Biochemist: How does a nanobody grip a mostly helical patch where greasy side chains lie among charged ones? The target is an MPN domain-containing protein from Gammaproteobacteria: MIKLNTKWNPALLDTQHKLISLEKLFMGSISSVMVYPAVVARNALILNASAVIYFHNHPSGSPNPSHADRVITKRLVSALDIFEIRSLDHLIIAKGIVTSFAEQGLI

The starting nanobody, numbered sequentially rather than by an antibody scheme, is: QVQLVESGGGLVQAGGSLRLSCAASGFTISYYSMAWYRQAPGKEREWVAAIDPDGDLIKYADSVKGRFTISRDNAKNTVYLQMNSLKPEDTAVYYCYVHMDEKYWGQGTQVTVSA

Here is the predicted structure of the unmutated complex.
């Protein structure tokens, strides 16, 4: 069995949506990770990001957004919006399948 | 019921100062970032400044940097915008803003800067 930890990586983008940085900010266990919206906001402000795309994997292989994923995404969107930083999408990666929150109306 | 009420606007000569207040009710601002926007006649609404709950993260639009200061007093449930060295191009209706589950705006306060 290949052991993969859950990782939450914001991609910070400039005004033309070009990648500034892909941040390895949060890593947890196979089943959980703690994500802090204030840390994402701070890094986005330090790097002058205008937009963010969120990425995280599901080590279980399930491509479906969890309730916890939806709650933290709403918190991230709100925390960044106040600084006029746009959250463009949240992508879940599971066994080579990419699930988009935006395509499901979840963001 | 969430409400944001701005006050402190008025007429001032270029180079002068004004202090805007945004009194919040129906929630405590201590858990939320707060922002100021403004809208000049015939222009789109523009973001001016924002401040996080603890006052540690603050950002300004380039057009106001060094002249405006955003602050908060969580005990009074109020956010402030100190506007110094005012210019005619600062003339606008100023709005307080918070994004909780929904987006909430105040009714605005008029700032007019004469030459």
């Amino acid at each position: 069995m290949i052991k993969l930890n859950t990782k939450w990586n914001p991609a910070l983008l400039d005004t033309q949506h070009k990648l500034i940085s892909l941040e390895k900010l949060f890593m947890g266990s196979i089943s959980s990770v703690m994500v802090y919206p204030a840390v994402v906001a701070r890094n986005a402000l330090i790097l002058n990001a205008s937009a963010v795309i969120y990425f995280h994997n599901h080590p279980s292989g399930s491509p479906n957004p969890s309730h916890a994923d939806r709650v933290i995404t709403k918190r991230l969107v709100s925390a960044l919006d106040i600084f006029e930083i746009r959250s463009l999408d949240h992508l879940i990666i599971a066994k080579g399948i990419v699930t988009s929150f935006a395509e499901q109306g979840l963001i | 019921q969430v409400q944001l009420v701005e006050s402190g606007g008025g007429l001032v000569q270029a180079g002068g100062s004004l202090r805007l207040s945004c009194a919040a009710s129906g929630f405590t601002i201590s858990y939320y970032s707060m922002a100021w926007y403004r809208q000049a006649p015939g222009k789109e609404r523009e973001w001016v400044a924002a401040i996080d709950p603890d006052g540690d993260l603050i950002k300004y639009a380039d057009s106001v940097k060094g002249r405006f200061t955003i602050s908060r007093d969580n005990a009074k449930n109020t956010v402030y915008l100190q506007m110094n060295s005012l210019k005619p191009e600062d003339t606008a209706v100023y709005y307080c803003y918070v994004h909780m589950d929904e987006k909430y705006w105040g009714q605005g306060t008029q700032v007019t800067v004469s030459a």

Structural biologist: It has to cover the target's Leu45, Ile82 and Phe83 while accommodating Arg42, Asp81 and Glu84. All the structures and binding outcomes here come from computation, not experiment.

Biochemist: The first trial is A35G/H99K. The binder's Ala35 in CDR1 rests on the target's Ile82, while His99 in CDR3 contacts Ser78 and hydrogen-bonds to Asp81. Better, worse or a tie?

Structural biologist: Far worse, by prediction, with no reliable pose. Losing either the methyl or the ring may cost packing, but their effects can't be separated.

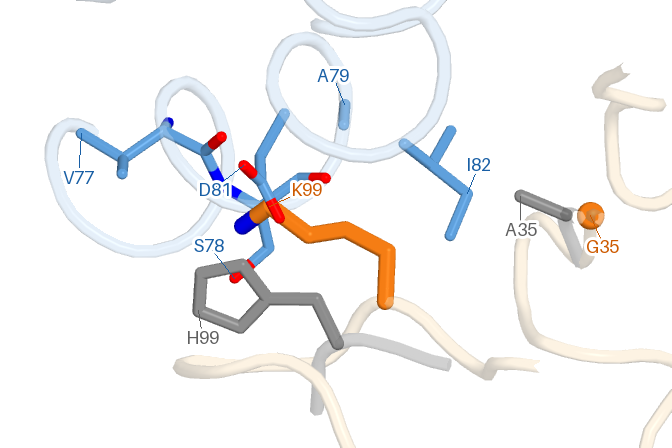
A35G/H99K overlaid on the earlier pose near Ser78, Asp81 and Ile82, with old side chains gray, new ones orange and target residues blue. Only one of the repeated predictions is pictured each time, with dashes for its possible hydrogen bonds; the text goes by what most predictions agree on, which may be fewer bonds.

Biochemist: Should I prioritize M34F/A35M? In CDR1, Met34 grazes the target's Ile82 and Ala35 packs against it.

Structural biologist: No, predicted binding falls sharply, and the nanobody has no convincing placement. Either larger side chain could be causing crowding.

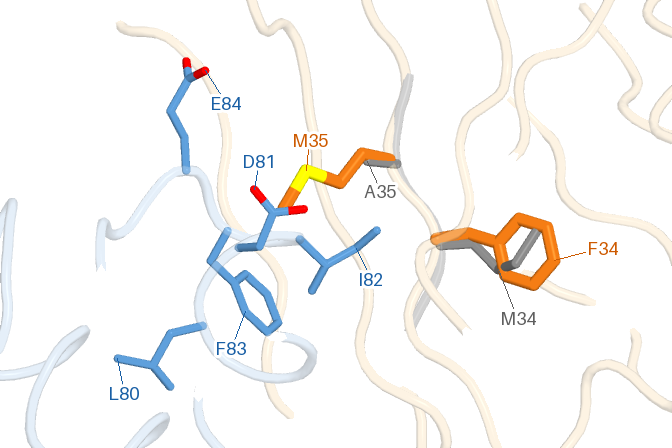
M34F/A35M overlaid on the earlier pose near Ile82 and Phe83.

Biochemist: Lys59 in CDR2 lies against the target's Leu45. Is K59R an upgrade or a downgrade?

Structural biologist: A large predicted downgrade, without a dependable pose. The charge is unchanged, so perhaps arginine's broad guanidinium fits poorly where lysine's slim chain meets leucine.

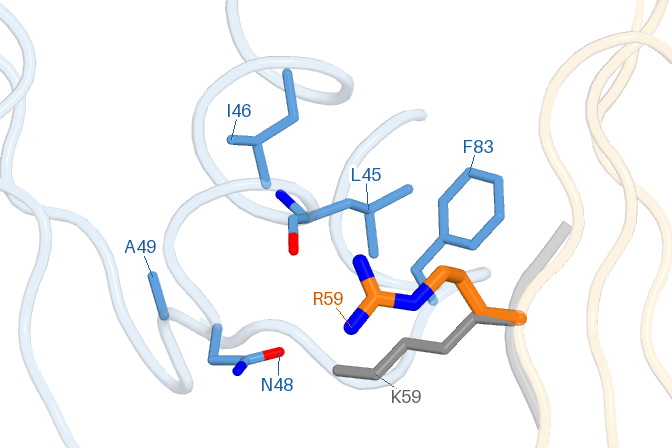
K59R overlaid on the earlier pose near Leu45 and Phe83.

Biochemist: Asp56 in CDR2 only brushes the target's Arg42. How would you tag D56Y?

Structural biologist: A predicted tie, so the starting design stays. Tyrosine also just brushes Arg42, suggesting that neither residue gains much from it.

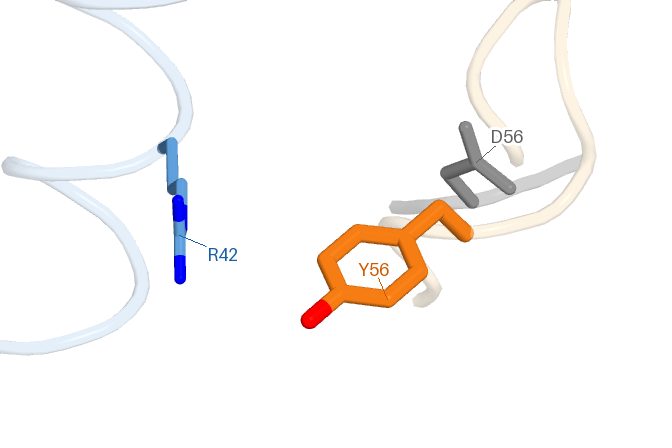
D56Y beside the target's Arg42.

Biochemist: Does S33G deserve priority? Ser33 in CDR1 packs against the target's Ile82.

Structural biologist: Yes, predicted binding rises, and this becomes the running best. Glycine hardly reaches Ile82, but the binder's Asp52 and Lys59 now pack against Phe83. Removing the side chain may let CDR2 settle closer.

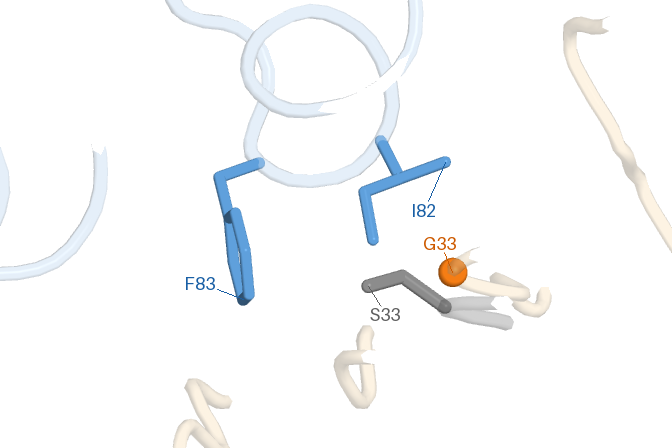
S33G beside the target's Ile82 and Phe83.

Biochemist: On that background, is K59R/Y97F a step up or down? Lys59 touches the target's Leu45 and Phe83, while Tyr97 in CDR3 packs on Asp81 and Ile82 and hydrogen-bonds to Asp81.

Structural biologist: A long step down in the prediction, with no trustworthy pose. Phenylalanine lacks the hydrogen-bonding hydroxyl, but K59R alone is enough to upset the starting design, so Y97F can't be judged.

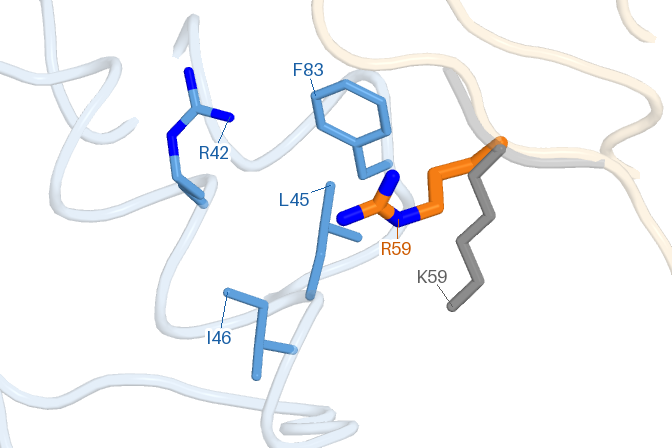
K59R overlaid on the earlier pose near Leu45 and Phe83.

Biochemist: What tag does L57I/H99Y get? Leu57 in CDR2 covers the target's Ala41, Arg42, Leu45 and Phe83. His99 packs against and hydrogen-bonds to both Ser78 and Asp81.

Structural biologist: A computed tie, so neither is kept. Ile57 trades Ala41 and Leu45 for Ala38. Tyr99 adds Val77 but loses the hydrogen bond to Asp81, and the binder's Asp52 leaves Phe83. Gains and losses plausibly cancel.

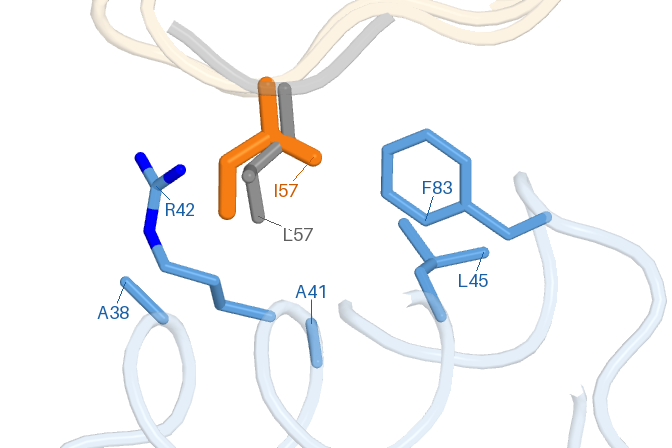
L57I among the target's Ala38, Ala41, Arg42, Leu45 and Phe83.

Biochemist: Would you prioritize A50V/H99N? Ala50 in CDR2 sits against the target's Ile82 and Phe83, and His99 against Ser78 and Asp81.

Structural biologist: No, expected binding drops steeply, and no credible pose emerges. Valine may be too bulky, or asparagine may miss the packing a ring provides.

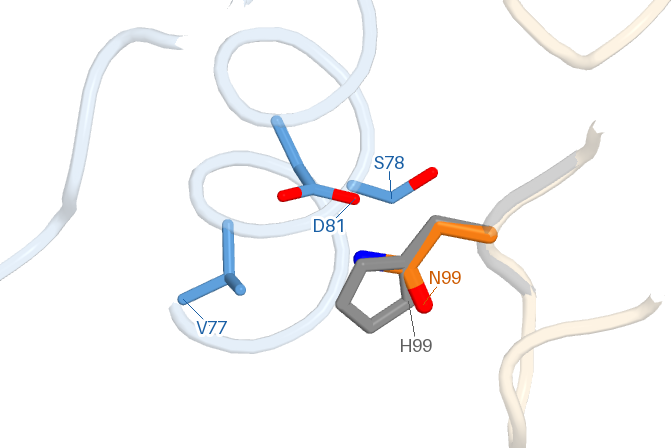
H99N overlaid on the earlier pose near Val77, Ser78 and Asp81.

Biochemist: Next is A50I/I58Y, both in CDR2. Ala50 meets the target's Ile82 and Phe83, and Ile58 skims Phe83. Upgrade or downgrade?

Structural biologist: A large predicted downgrade, again with uncertain placement. Both variants that enlarge position 50 fare badly, which suggests limited room, though each carries a second substitution.

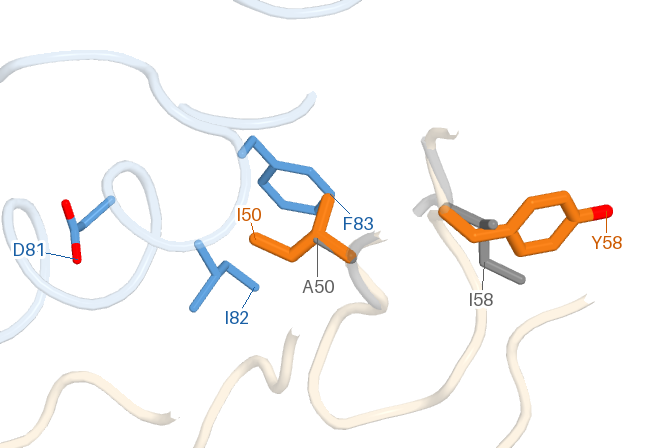
A50I/I58Y overlaid on the earlier pose near Ile82 and Phe83.

Biochemist: Also in CDR2, Asp54 has no lasting target contact, and Asp56 barely reaches Arg42. Is D54S/D56E better, worse or tied?

Structural biologist: Better, by prediction, and it joins S33G in the running best. Glu56 forms a salt bridge with Arg42, Ser54 has no lasting contact, and the binder's Leu57 lets go of Phe83. Glutamate's extra methylene probably brings the charge within reach, although D54S may contribute too.

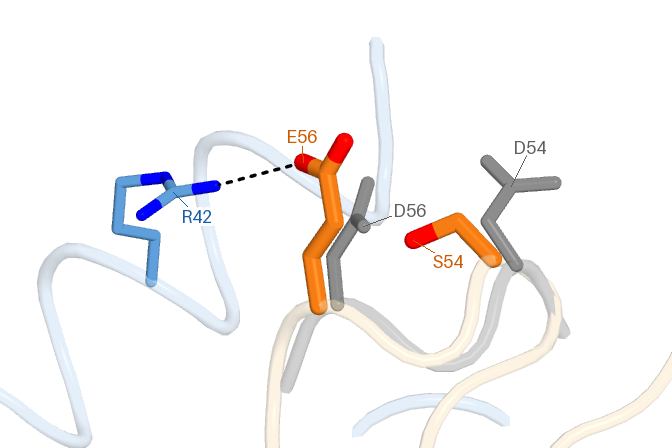
D54S/D56E with the target's Arg42.

Biochemist: Should A35Y/D52Q be high on my list? Ala35 contacts the target's Ile82, and Asp52 in CDR2 contacts Phe83.

Structural biologist: No, modelled binding is far weaker, with no settled pose. Tyrosine may not fit in alanine's space, but the glutamine could share the blame.

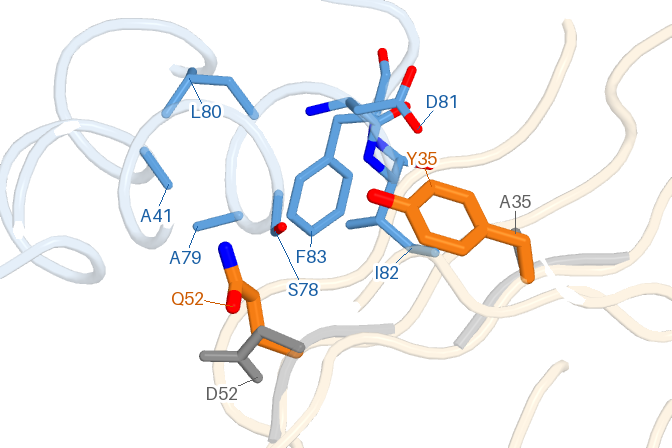
A35Y/D52Q overlaid on the earlier pose near Asp81, Ile82 and Phe83.

Biochemist: Is A35L alone an upgrade or a downgrade, at that same contact with Ile82?

Structural biologist: A large predicted downgrade, and the pose is unreliable. This isolates position 35, where even a hydrophobic replacement is rejected. With the glycine, methionine and tyrosine variants, it suggests a space suited to one methyl group.

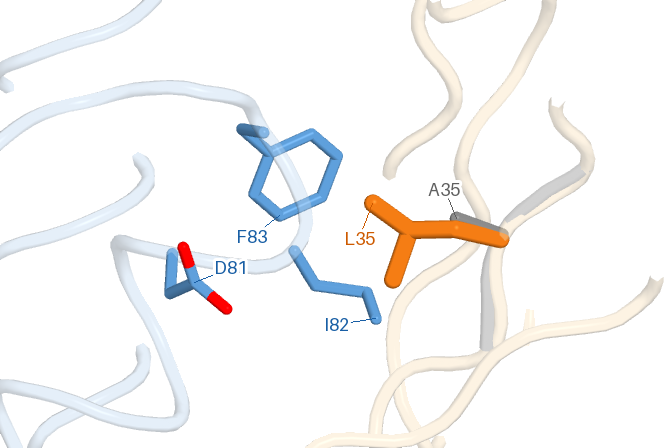
A35L overlaid on the earlier pose near Asp81, Ile82 and Phe83.

Biochemist: Tyr97 hydrogen-bonds to the target's Asp81 and leans on Ile82. How do you label Y97K?

Structural biologist: A predicted tie, so tyrosine stays. Lys97 still packs on Ile82 and forms a salt bridge with Asp81, as does the binder's Lys103. The cost of pulling charges out of water may offset the new pairs.

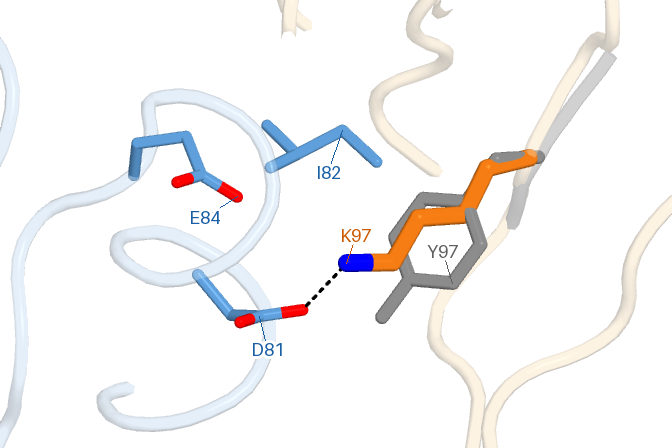
Y97K beside the target's Asp81, Ile82 and Glu84.

Biochemist: Is L57F/Y97W worth prioritizing? Leu57 now covers the target's Ala41, Arg42 and Leu45, and Tyr97 engages Asp81 and Ile82.

Structural biologist: No, predicted binding falls a long way. Phe57 loses Ala41, Trp97 packs on Asp81 and Ile82 without the hydrogen bond, and the framework's Tyr37 stops packing on Glu84. Either bulkier residue may disturb the fit.

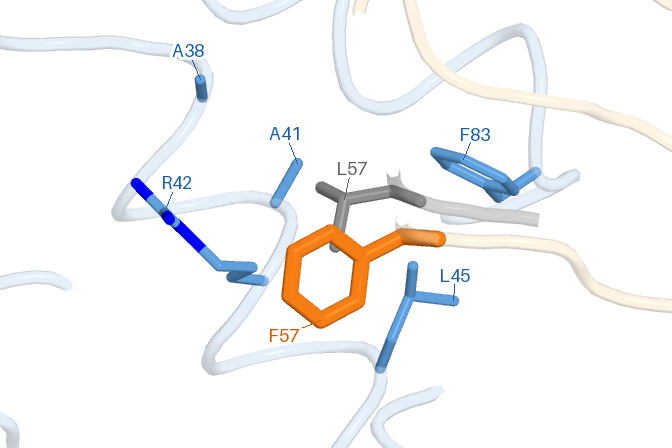
L57F near the target's Ala41, Arg42 and Leu45.

Biochemist: Ile58 only skims the target's Phe83. Is I58Y by itself a move up or down?

Structural biologist: Sideways, by prediction, and it isn't kept. Tyrosine makes the same marginal contact. That points to A50I as the likelier problem in A50I/I58Y, though the backgrounds differ.

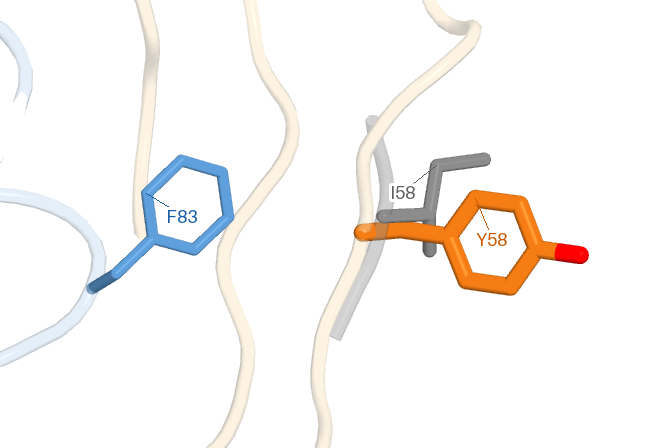
I58Y near the target's Phe83.

Biochemist: In CDR2, Ile51 grazes the target's Phe83 and Asp52 packs against it. What is the tag for I51Y/D52S?

Structural biologist: Worse, as computed. Tyr51 grazes Ile82 and Phe83, and Ser52 keeps the packing, but the binder's Tyr37 loses its hydrogen bond to Glu84. The nanobody may shift a little, through either substitution.

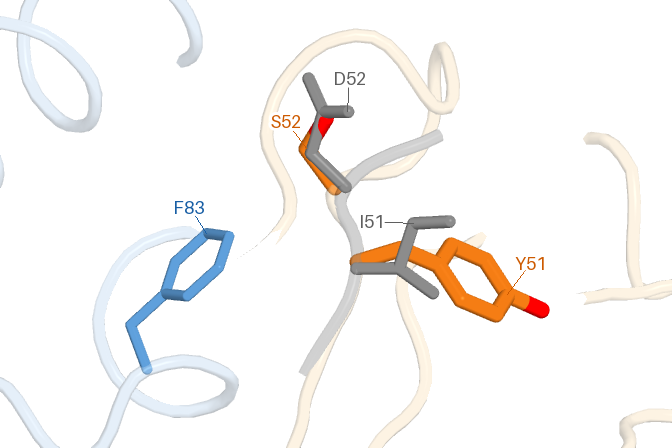
I51Y/D52S near the target's Phe83.

Biochemist: Met100 in CDR3 makes a backbone hydrogen bond to the target's Ser78. Should I prioritize M100L?

Structural biologist: There's no particular reason to, as predicted binding is about the same. Leucine keeps the bond, presumably because it doesn't depend on the side chain. Methionine stays.

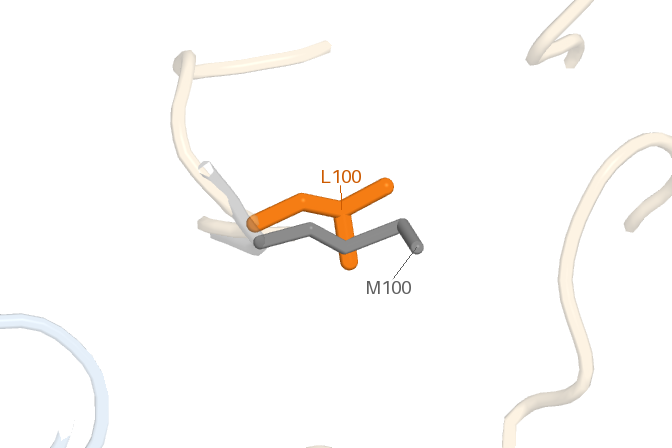
M100L, with no target residue close enough to be drawn.

Biochemist: Which design comes out best overall?

Structural biologist: S33G/D54S/D56E, which is predicted to bind far better than the start, with moderate confidence in its interface. Its sequence is: QVQLVESGGGLVQAGGSLRLSCAASGFTISYYGMAWYRQAPGKEREWVAAIDPSGELIKYADSVKGRFTISRDNAKNTVYLQMNSLKPEDTAVYYCYVHMDEKYWGQGTQVTVSA

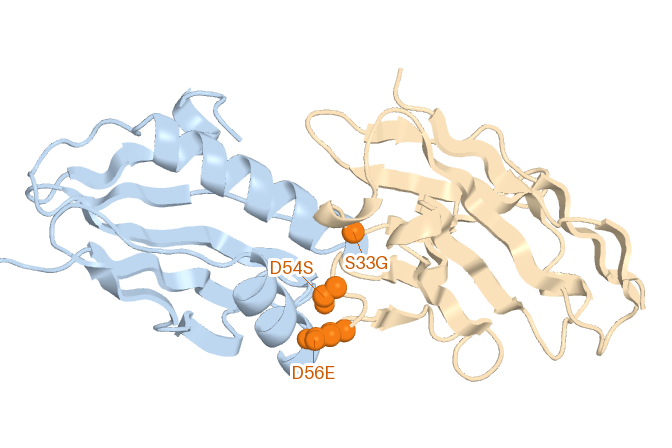
The final complex, with the target pale blue, the binder pale orange and side chains that differ from the start as orange spheres.

Biochemist: So what does this target want from a binder?

Structural biologist: The predictions favor small residues facing its Ile82 and Phe83: glycine at binder position 33, and alanine at 35 and probably 50. The framework's Trp47 packs on Phe83 and Glu84 and hydrogen-bonds to the Ile82 backbone, while Tyr37 hydrogen-bonds to Glu84, though neither is varied here.

In CDR2, they favor Asp52 against Phe83, Leu57 and Lys59 over Leu45, and a glutamate at 56 that reaches Arg42, accompanied by Ser54. In CDR3, Asp81 appears to want a polar partner at 97, either tyrosine or lysine, and a ring such as histidine seems to suit 99. Positions 58 and 100 tolerate the replacements tried.

The predictions argue against extra bulk at 35 and probably 50, arginine at 59, and the combinations L57F/Y97W and I51Y/D52S.